The binder in this study covered a mixed surface of strands, helices and loops, including both ends of the target chain. That target was a Mop domain-containing protein from Leptospira perolatii, or possibly one domain of it.

Target sequence: MKTIERNQFYGKVKRIQKGAVNSAISILLKGDQEIVATITNQSVINLGLKSGSDVYALIKASFALLSTDLEQSISSENRLIGKVSSISKGAVNDEIVVEVNGGNKLTSIITSEARKDLNLIVGNDVCAFFNASSVILALD

Starting sequence of the 78-residue minibinder: GRLTAKFYGDEPDVLSDLDDENASFTVELEDDDGKVFRASISASQLLRDDADIEVDFFRDPDTGKDRALVTFSYDLDS

Co-folded model of the target and the binder:
Amino acid sequence: MKTIERNQFYGKVKRIQKGAVNSAISILLKGDQEIVATITNQSVINLGLKSGSDVYALIKASFALLSTDLEQSISSENRLIGKVSSISKGAVNDEIVVEVNGGNKLTSIITSEARKDLNLIVGNDVCAFFNASSVILALD
Amino acid sequence: GRLTAKFYGDEPDVLSDLDDENASFTVELEDDDGKVFRASISASQLLRDDADIEVDFFRDPDTGKDRALVTFSYDLDS
């Protein structure tokens, strides 16, 4: 998959946990990292999702949040730990690239004020987090 | 650059489905090489994004039904 979103992770469906309306889809990425997506039960049927399905997980950069507290009890379903690999400063917003443990790269867009409040510099350890409902699943 | 997702809907239903936070849409996404992928996008994901939404109304020549093409575009730089 060539560039659809800033965050595009290739993976395989590991588990499908069906709920009343929605299913939680566990996706195994390279480097033994997992993410969870929540989609409707109808979408599971329409996409033909099953364990072992090849998928792309898409996350808008502004929905990926950052914390420097790596032991934070964050209620988000997805937490990826890594190091800041680059910071691109804008007028209002800054683009932060995180090299996630396992070799995936994640881009977060936060305000310049938030970056300063977190004291982010290249090389810092960070936790990137996002809700399972913020993950878009795409299939070939 | 912009990401574009498209789907078809029936004209009377398409606008009310966009207001339903529990509605979801199976759409086609196209990458930079023109390869097409199928995806699921919820109405709440669309409403929480700064996506541009365009609706093109037309009559389906095969069925005679009034239809709509809904296009979602995202700014990749936001």

All structures were computed rather than measured, as was every verdict on whether an edit helped, hurt or preserved binding. Each round edited the binder and compared the result with the baseline, meaning the best design up to that point.

## Round 1: D31Y and A39F

Placing aromatic rings in the binder's second and third strands, through D31Y and A39F, was predicted to weaken binding. Neither this variant nor the starting design could be placed reliably on the target, so there were no contacts to explain the result. The starting design remained the baseline.

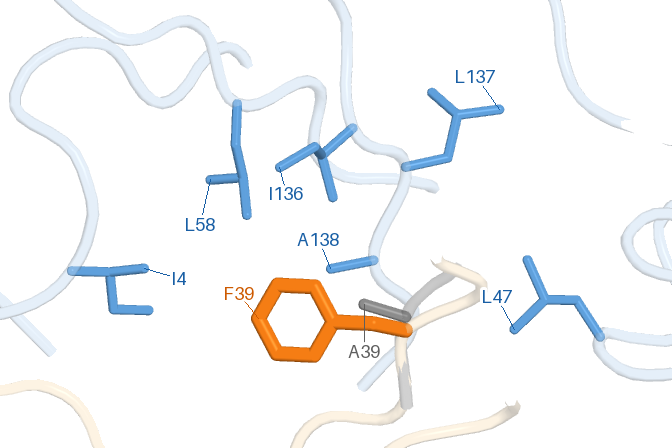
A39F near the target's I4, L47, L58 and I136 to A138, with the old side chain gray, the new one orange and target residues blue. These views use one predicted model apiece and draw its polar contacts as dashes; the text goes by what most predictions agree on, which may be fewer bonds.

## Round 2: L3F

L3F, in the first strand, was predicted to boost binding. Where the leucine version had no dependable docking position, F3 now rested against the target's L58. A broad, nonpolar ring suits an aliphatic partner, and burying more hydrophobic surface plausibly helped the binder settle. The edit entered the baseline.

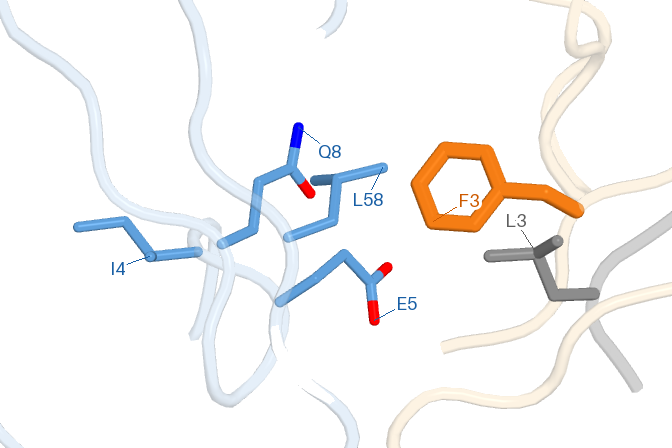
L3F with the target's I4, E5, Q8 and L58.

## Round 3: S24G

Predicted binding diminished with S24G, in the second strand. The serine had hydrogen-bonded to the target's T40 and S43 while lying against T40, whereas glycine only grazed T40. The binder's L76 also lost contact with the target's K60.

A small hydroxyl is a natural partner for other hydroxyls, and its removal was the likely cost, although glycine also tends to destabilize strands. Serine stayed.

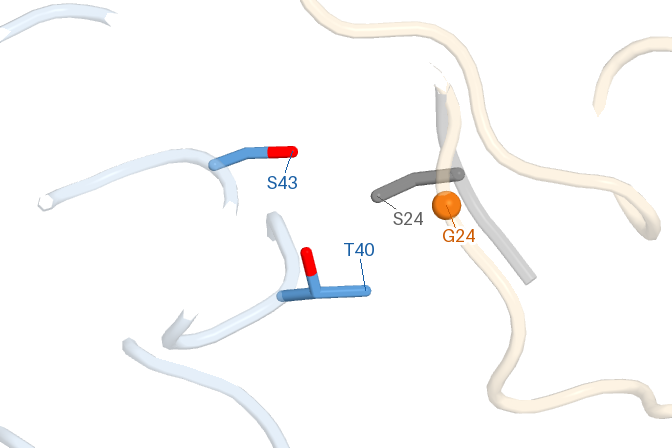
S24G beside the target's T40 and S43.

## Round 4: G1S and F37M

Together, G1S at the amino terminus and F37M in the third strand were predicted to strengthen binding. G1 had bonded to the target's E5 through its backbone, and S1 did so through its side chain. M37 covered the target's Y56, A138 and L139, as phenylalanine had, while the binder's F3 left the target's L58.

Flexible methionine may have fitted this nonpolar patch better than a rigid ring, but the edits' effects could not be separated. Both were carried forward.

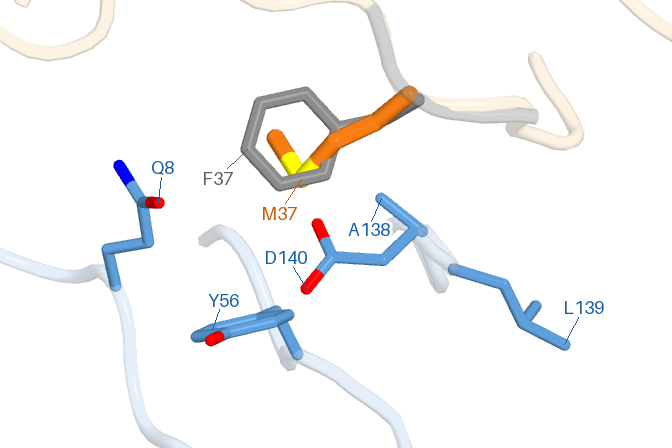
F37M among the target's Q8, Y56, A138, L139 and D140.

## Round 5: M37R and R48F

The pair M37R and R48F, the latter in the second helix, was predicted to diminish binding. R37 kept methionine's packing partners and added a salt bridge to the target's D140. R48 had lain against the target's F63 and hydrogen-bonded to its S134 and S133 backbone; F48 kept only the F63 contact.

Elsewhere, the binder's F3 returned to the target's L58, and its T26 engaged the target's S43 and L47. These gains perhaps failed to repay the loss of arginine's hydrogen bonds, or the cost of a charge beside a nonpolar patch. The baseline stood.

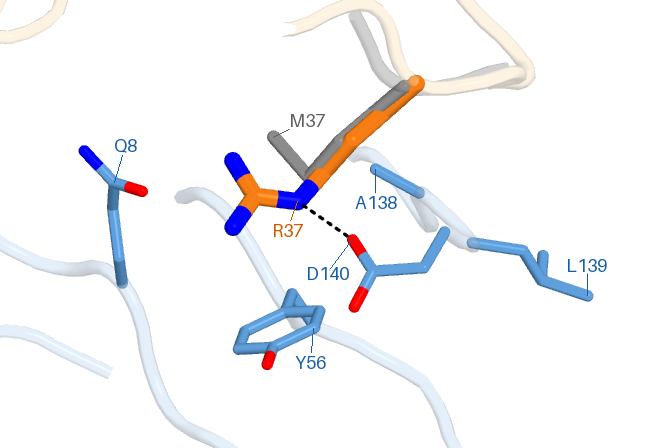
M37R with the target's Q8, Y56, A138, L139 and D140.

## Round 6: T26E and D75Y

T26E in the second strand and D75Y in the fifth were predicted to weaken binding sharply. Threonine's hydrogen bond to the target's N46 gave way to simple packing by glutamate. Position 75 only brushed the target's K60 with either side chain.

The binder's Q45 gained a bond to the target's V135 backbone, but its R38 and S78 lost bonds to the target's N46 and S62 backbones, respectively. Glutamate may have been too long for its site, and tyrosine removed a negative charge near a lysine. Neither was kept.

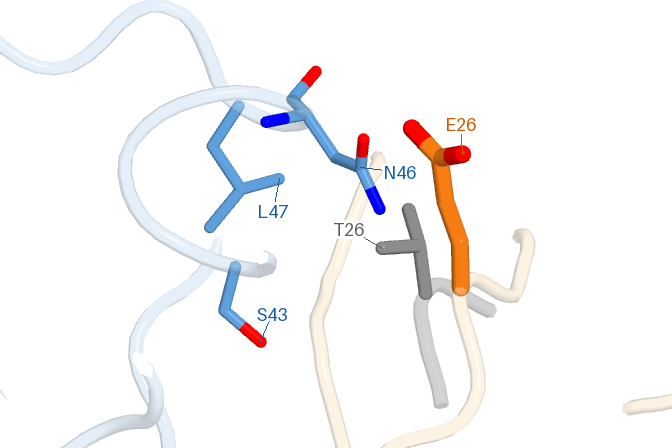
T26E next to the target's S43, N46 and L47.

## Round 7: L76F and D77E

A large drop in predicted binding followed L76F and D77E, in the binder's tail. L76 had touched the target's N7, L58 and K60 and made a backbone hydrogen bond with its A61. F76 touched L58, K60 and I136 without that bond. D77 had skimmed the target's R6 and I109, and E77 skimmed T3, E5 and R6.

The binder's Y74 and S78 also lost their contacts with the target's K60, and S78 its backbone bond with the target's S62. The larger side chains seemed to have displaced the tail, and both were discarded.

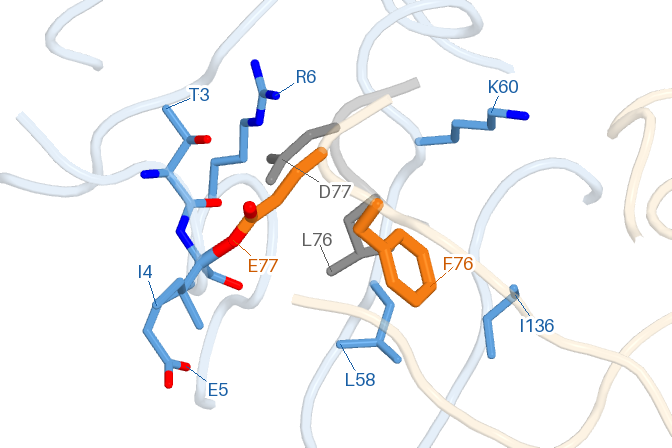
L76F and D77E with the target's T3 to R6, L58, K60 and I136.

## Round 8: S40L and R48F

Combining S40L, in the third strand, with R48F was predicted to diminish binding greatly, and no reliable docking position remained. S40 had hydrogen-bonded to the target's S43 and paired backbone to backbone with its L137, while R48 had engaged the target's F63, S133 and S134.

Because the R48F variant in round 5 had still docked, suspicion fell on leucine, which may have been too bulky where the two backbones met. The baseline was unchanged.

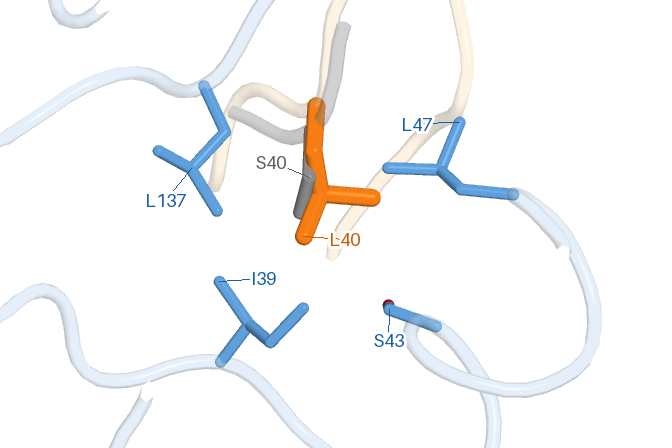
S40L near the target's I39, S43, L47 and L137.

## Round 9: T26I and A39P

With T26I and A39P, predicted binding weakened severely, and the binder again had no well-defined placement. T26 had hydrogen-bonded to the target's N46, and A39 had sat against the target's A138.

Isoleucine lacks threonine's hydroxyl. Proline lacks a backbone NH and distorts strands, a likely liability right beside the backbone pairing at binder position 40. Either could have done the damage, and both were dropped.

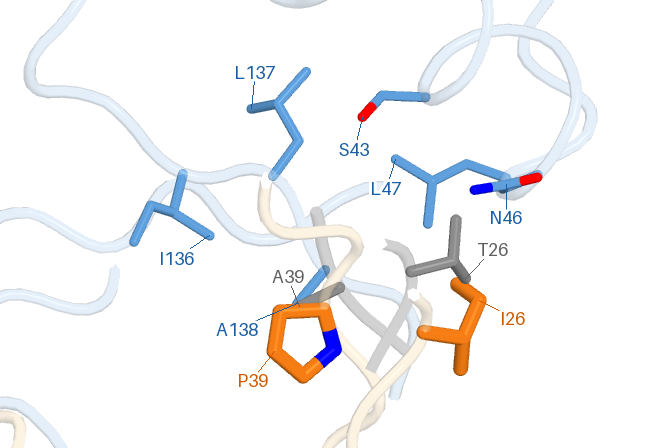
A39P and T26I with the target's S43, N46, L47 and I136 to A138.

## Round 10: S40A and D49Y

S40A and D49Y, the latter in the second helix, were predicted to boost binding. A40 gave up serine's bond to the target's S43 but touched its L47 and preserved the backbone pairing with L137. D49 had formed a salt bridge with the target's K60. Y49 instead packed against the target's K60, F63 and I136 and bonded to its S134 backbone.

The binder's F3 and L29 also reached the target's I4, though some contacts of binder residues T26, Y74 and L76 disappeared. Lysine has a long hydrocarbon stem, so covering it and its nonpolar neighbors may have been worth more than pairing its charge. Both edits joined the baseline, with the credit shared.

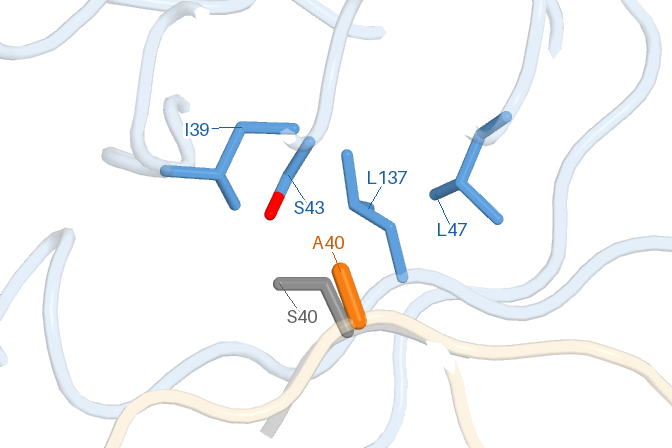
S40A among the target's I39, S43, L47 and L137.

## Round 11: D17V and R67K

D17V in the first helix and R67K in the fifth strand were predicted to weaken binding substantially. Neither position had a lasting target contact before or after, so direct contacts did not explain the loss.

An indirect effect on the fold was possible. The binder's F3, L29 and M37 each lost contacts, and although its L76 regained the target's L58, its D77 approached the like-charged target E5. The edits were set aside.

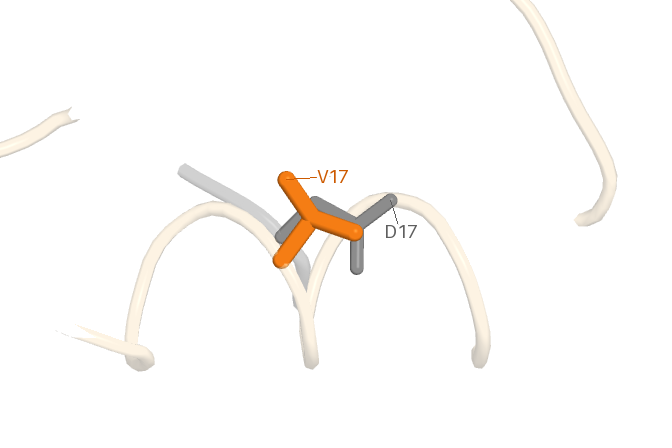
D17V, with no target residue close enough to be drawn.

## Round 12: R48A

On its own, R48A was predicted to diminish binding markedly. Alanine still touched the target's F63 but could not reproduce arginine's hydrogen bonds to the target's S134 and S133 backbone. The binder's M37 and S78 also lost contacts with the target's D140 and K60, respectively.

Together with the R48F rounds, this suggested that nonpolar contact was insufficient here and that arginine's long reach and polar tip mattered. R48 was retained.

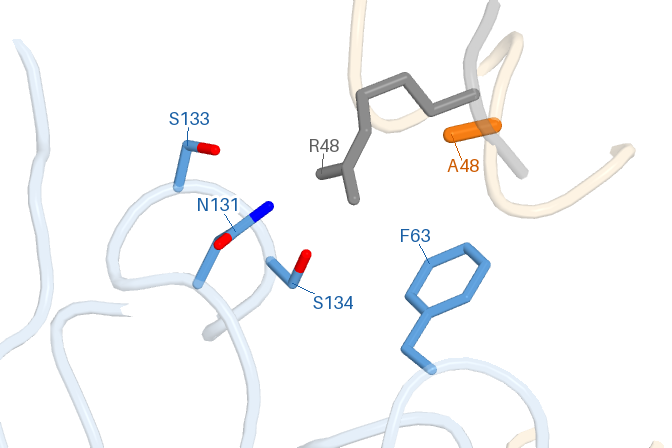
R48A with the target's F63, N131, S133 and S134.

## Round 13: T4I and Y49F

Predicted binding strengthened with T4I, in the first strand, and Y49F. Binder position 4 had no persistent target contact in either form. F49 kept the ring's packing against the target's K60, F63 and I136 but gave up the bond to its S134 backbone, so the hydroxyl appeared dispensable.

The binder's T26 recovered its bond to the target's N46, and its D75 backbone bonded to the target's K60. Isoleucine may have steadied the binder's sheet, though neither edit was tested alone. This became the baseline.

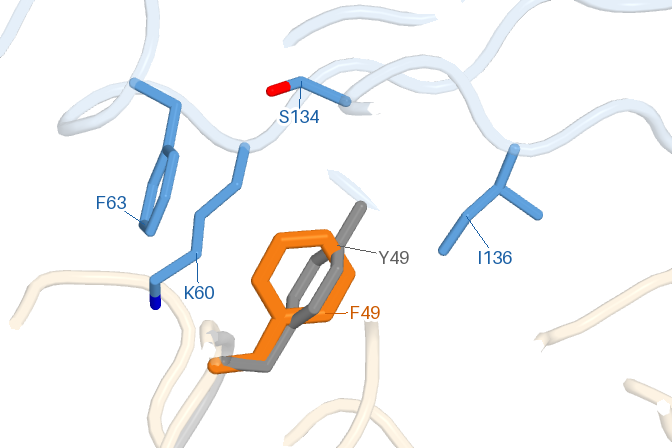
Y49F against the target's K60, F63, S134 and I136.

## Round 14: I41M

I41M, in the third strand, was predicted to weaken binding. Both side chains touched the target's I136. The binder's D31 gained contact with the target's K2, but the newly formed T26 and D75 bonds vanished, as did a salt bridge from the binder's K35 to the target's D140.

Isoleucine's branched side chain favors strands and may have held this segment in shape better than methionine. It stayed in place.

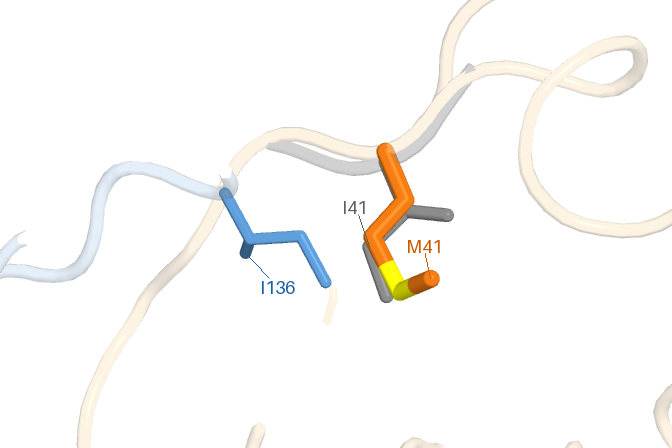
I41M beside the target's I136.

## Round 15: S42T and Y74M

S42T in the third strand and Y74M in the fifth were predicted to diminish binding. Position 42 made no sustained target contact either way. Y74 had hydrogen-bonded to the target's E5 and lain against its E5 and K60, whereas M74 only grazed the target's L58 and I136.

Despite some gains, including bonds from the binder's S1 and R48, its F3, T26 and D31 lost contacts. Giving up tyrosine's ring and hydroxyl was the likelier cause, and the baseline held.

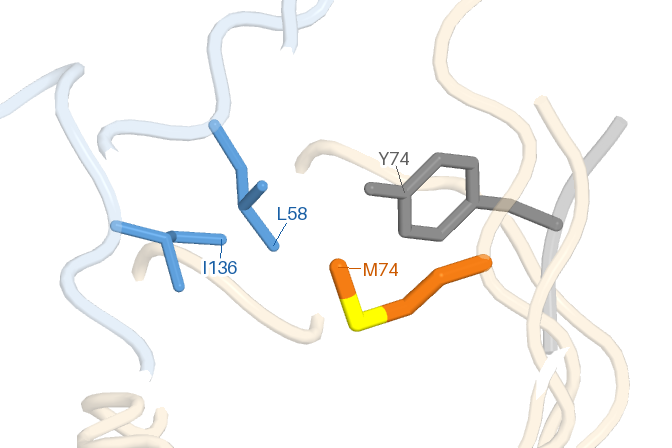
Y74M with the target's L58 and I136, the old binder laid onto the new pose.

## Round 16: G9V and I41M

Pairing G9V, in the first strand, with I41M was predicted to weaken binding. Position 9 had no stable target contact as glycine or valine, and M41 touched the target's I136 as isoleucine had. The binder's N22, Q45 and R48 gained contacts, while its F3, T26 and D31 lost some.

The result matched I41M alone in direction, so valine offered no evident rescue. Neither edit was adopted.

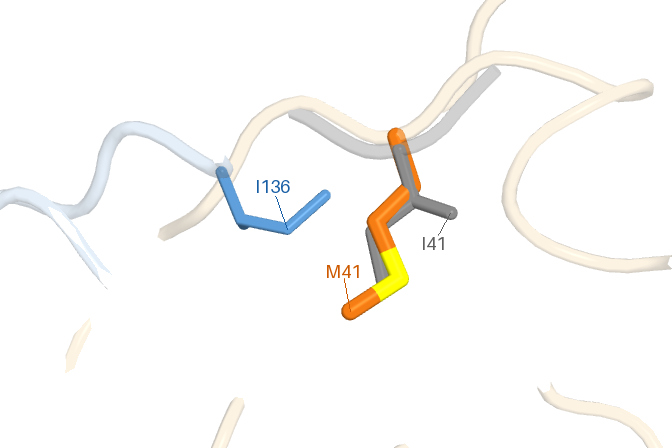
I41M and the target's I136.

## What the predictions favored

The best design came from round 13. It carried G1S, L3F, T4I, F37M, S40A and D49F, docked with confidence, and was predicted to bind far more strongly than the start.

Final sequence: SRFIAKFYGDEPDVLSDLDDENASFTVELEDDDGKVMRAAISASQLLRFDADIEVDFFRDPDTGKDRALVTFSYDLDS

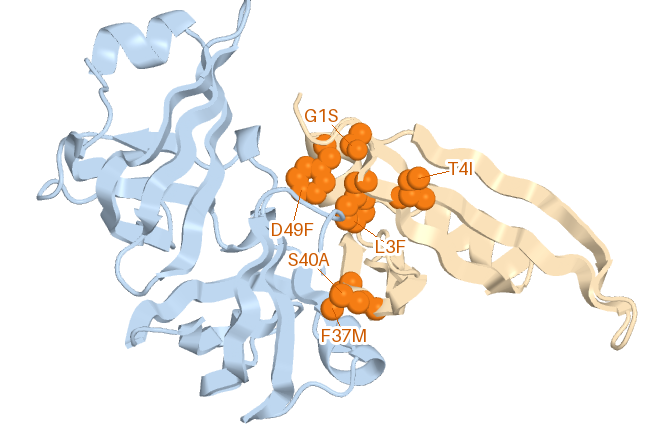
The whole final complex, with the target pale blue, the binder pale orange and side chains that differ from the start as orange spheres.

At the center of the modelled interface, binder R38 and A40 paired their backbones with the target's L139 and L137. Along this strand, the predictions favored methionine at 37, small residues at 39 and 40, and isoleucine at 41. They also favored aromatic rings at binder position 3, finally against the target's I4, E5 and I136, and at 49, against its K60, F63 and I136.

Around that core, the preferred polar groups were the hydroxyls of binder S24, T26 and Y74, facing the target's T40 and S43, N46, and E5, respectively. Arginine at binder position 48 reached the target's S133 backbone, and the tail's backbone bonded to the target's K60 and S62.

The predictions argued against stripping those polar groups, enlarging the tail's side chains, and putting proline or bulk at binder positions 39 and 40. Most of those warnings came from paired edits, so the clearest support was for F3, S24, I41 and R48, each tested alone.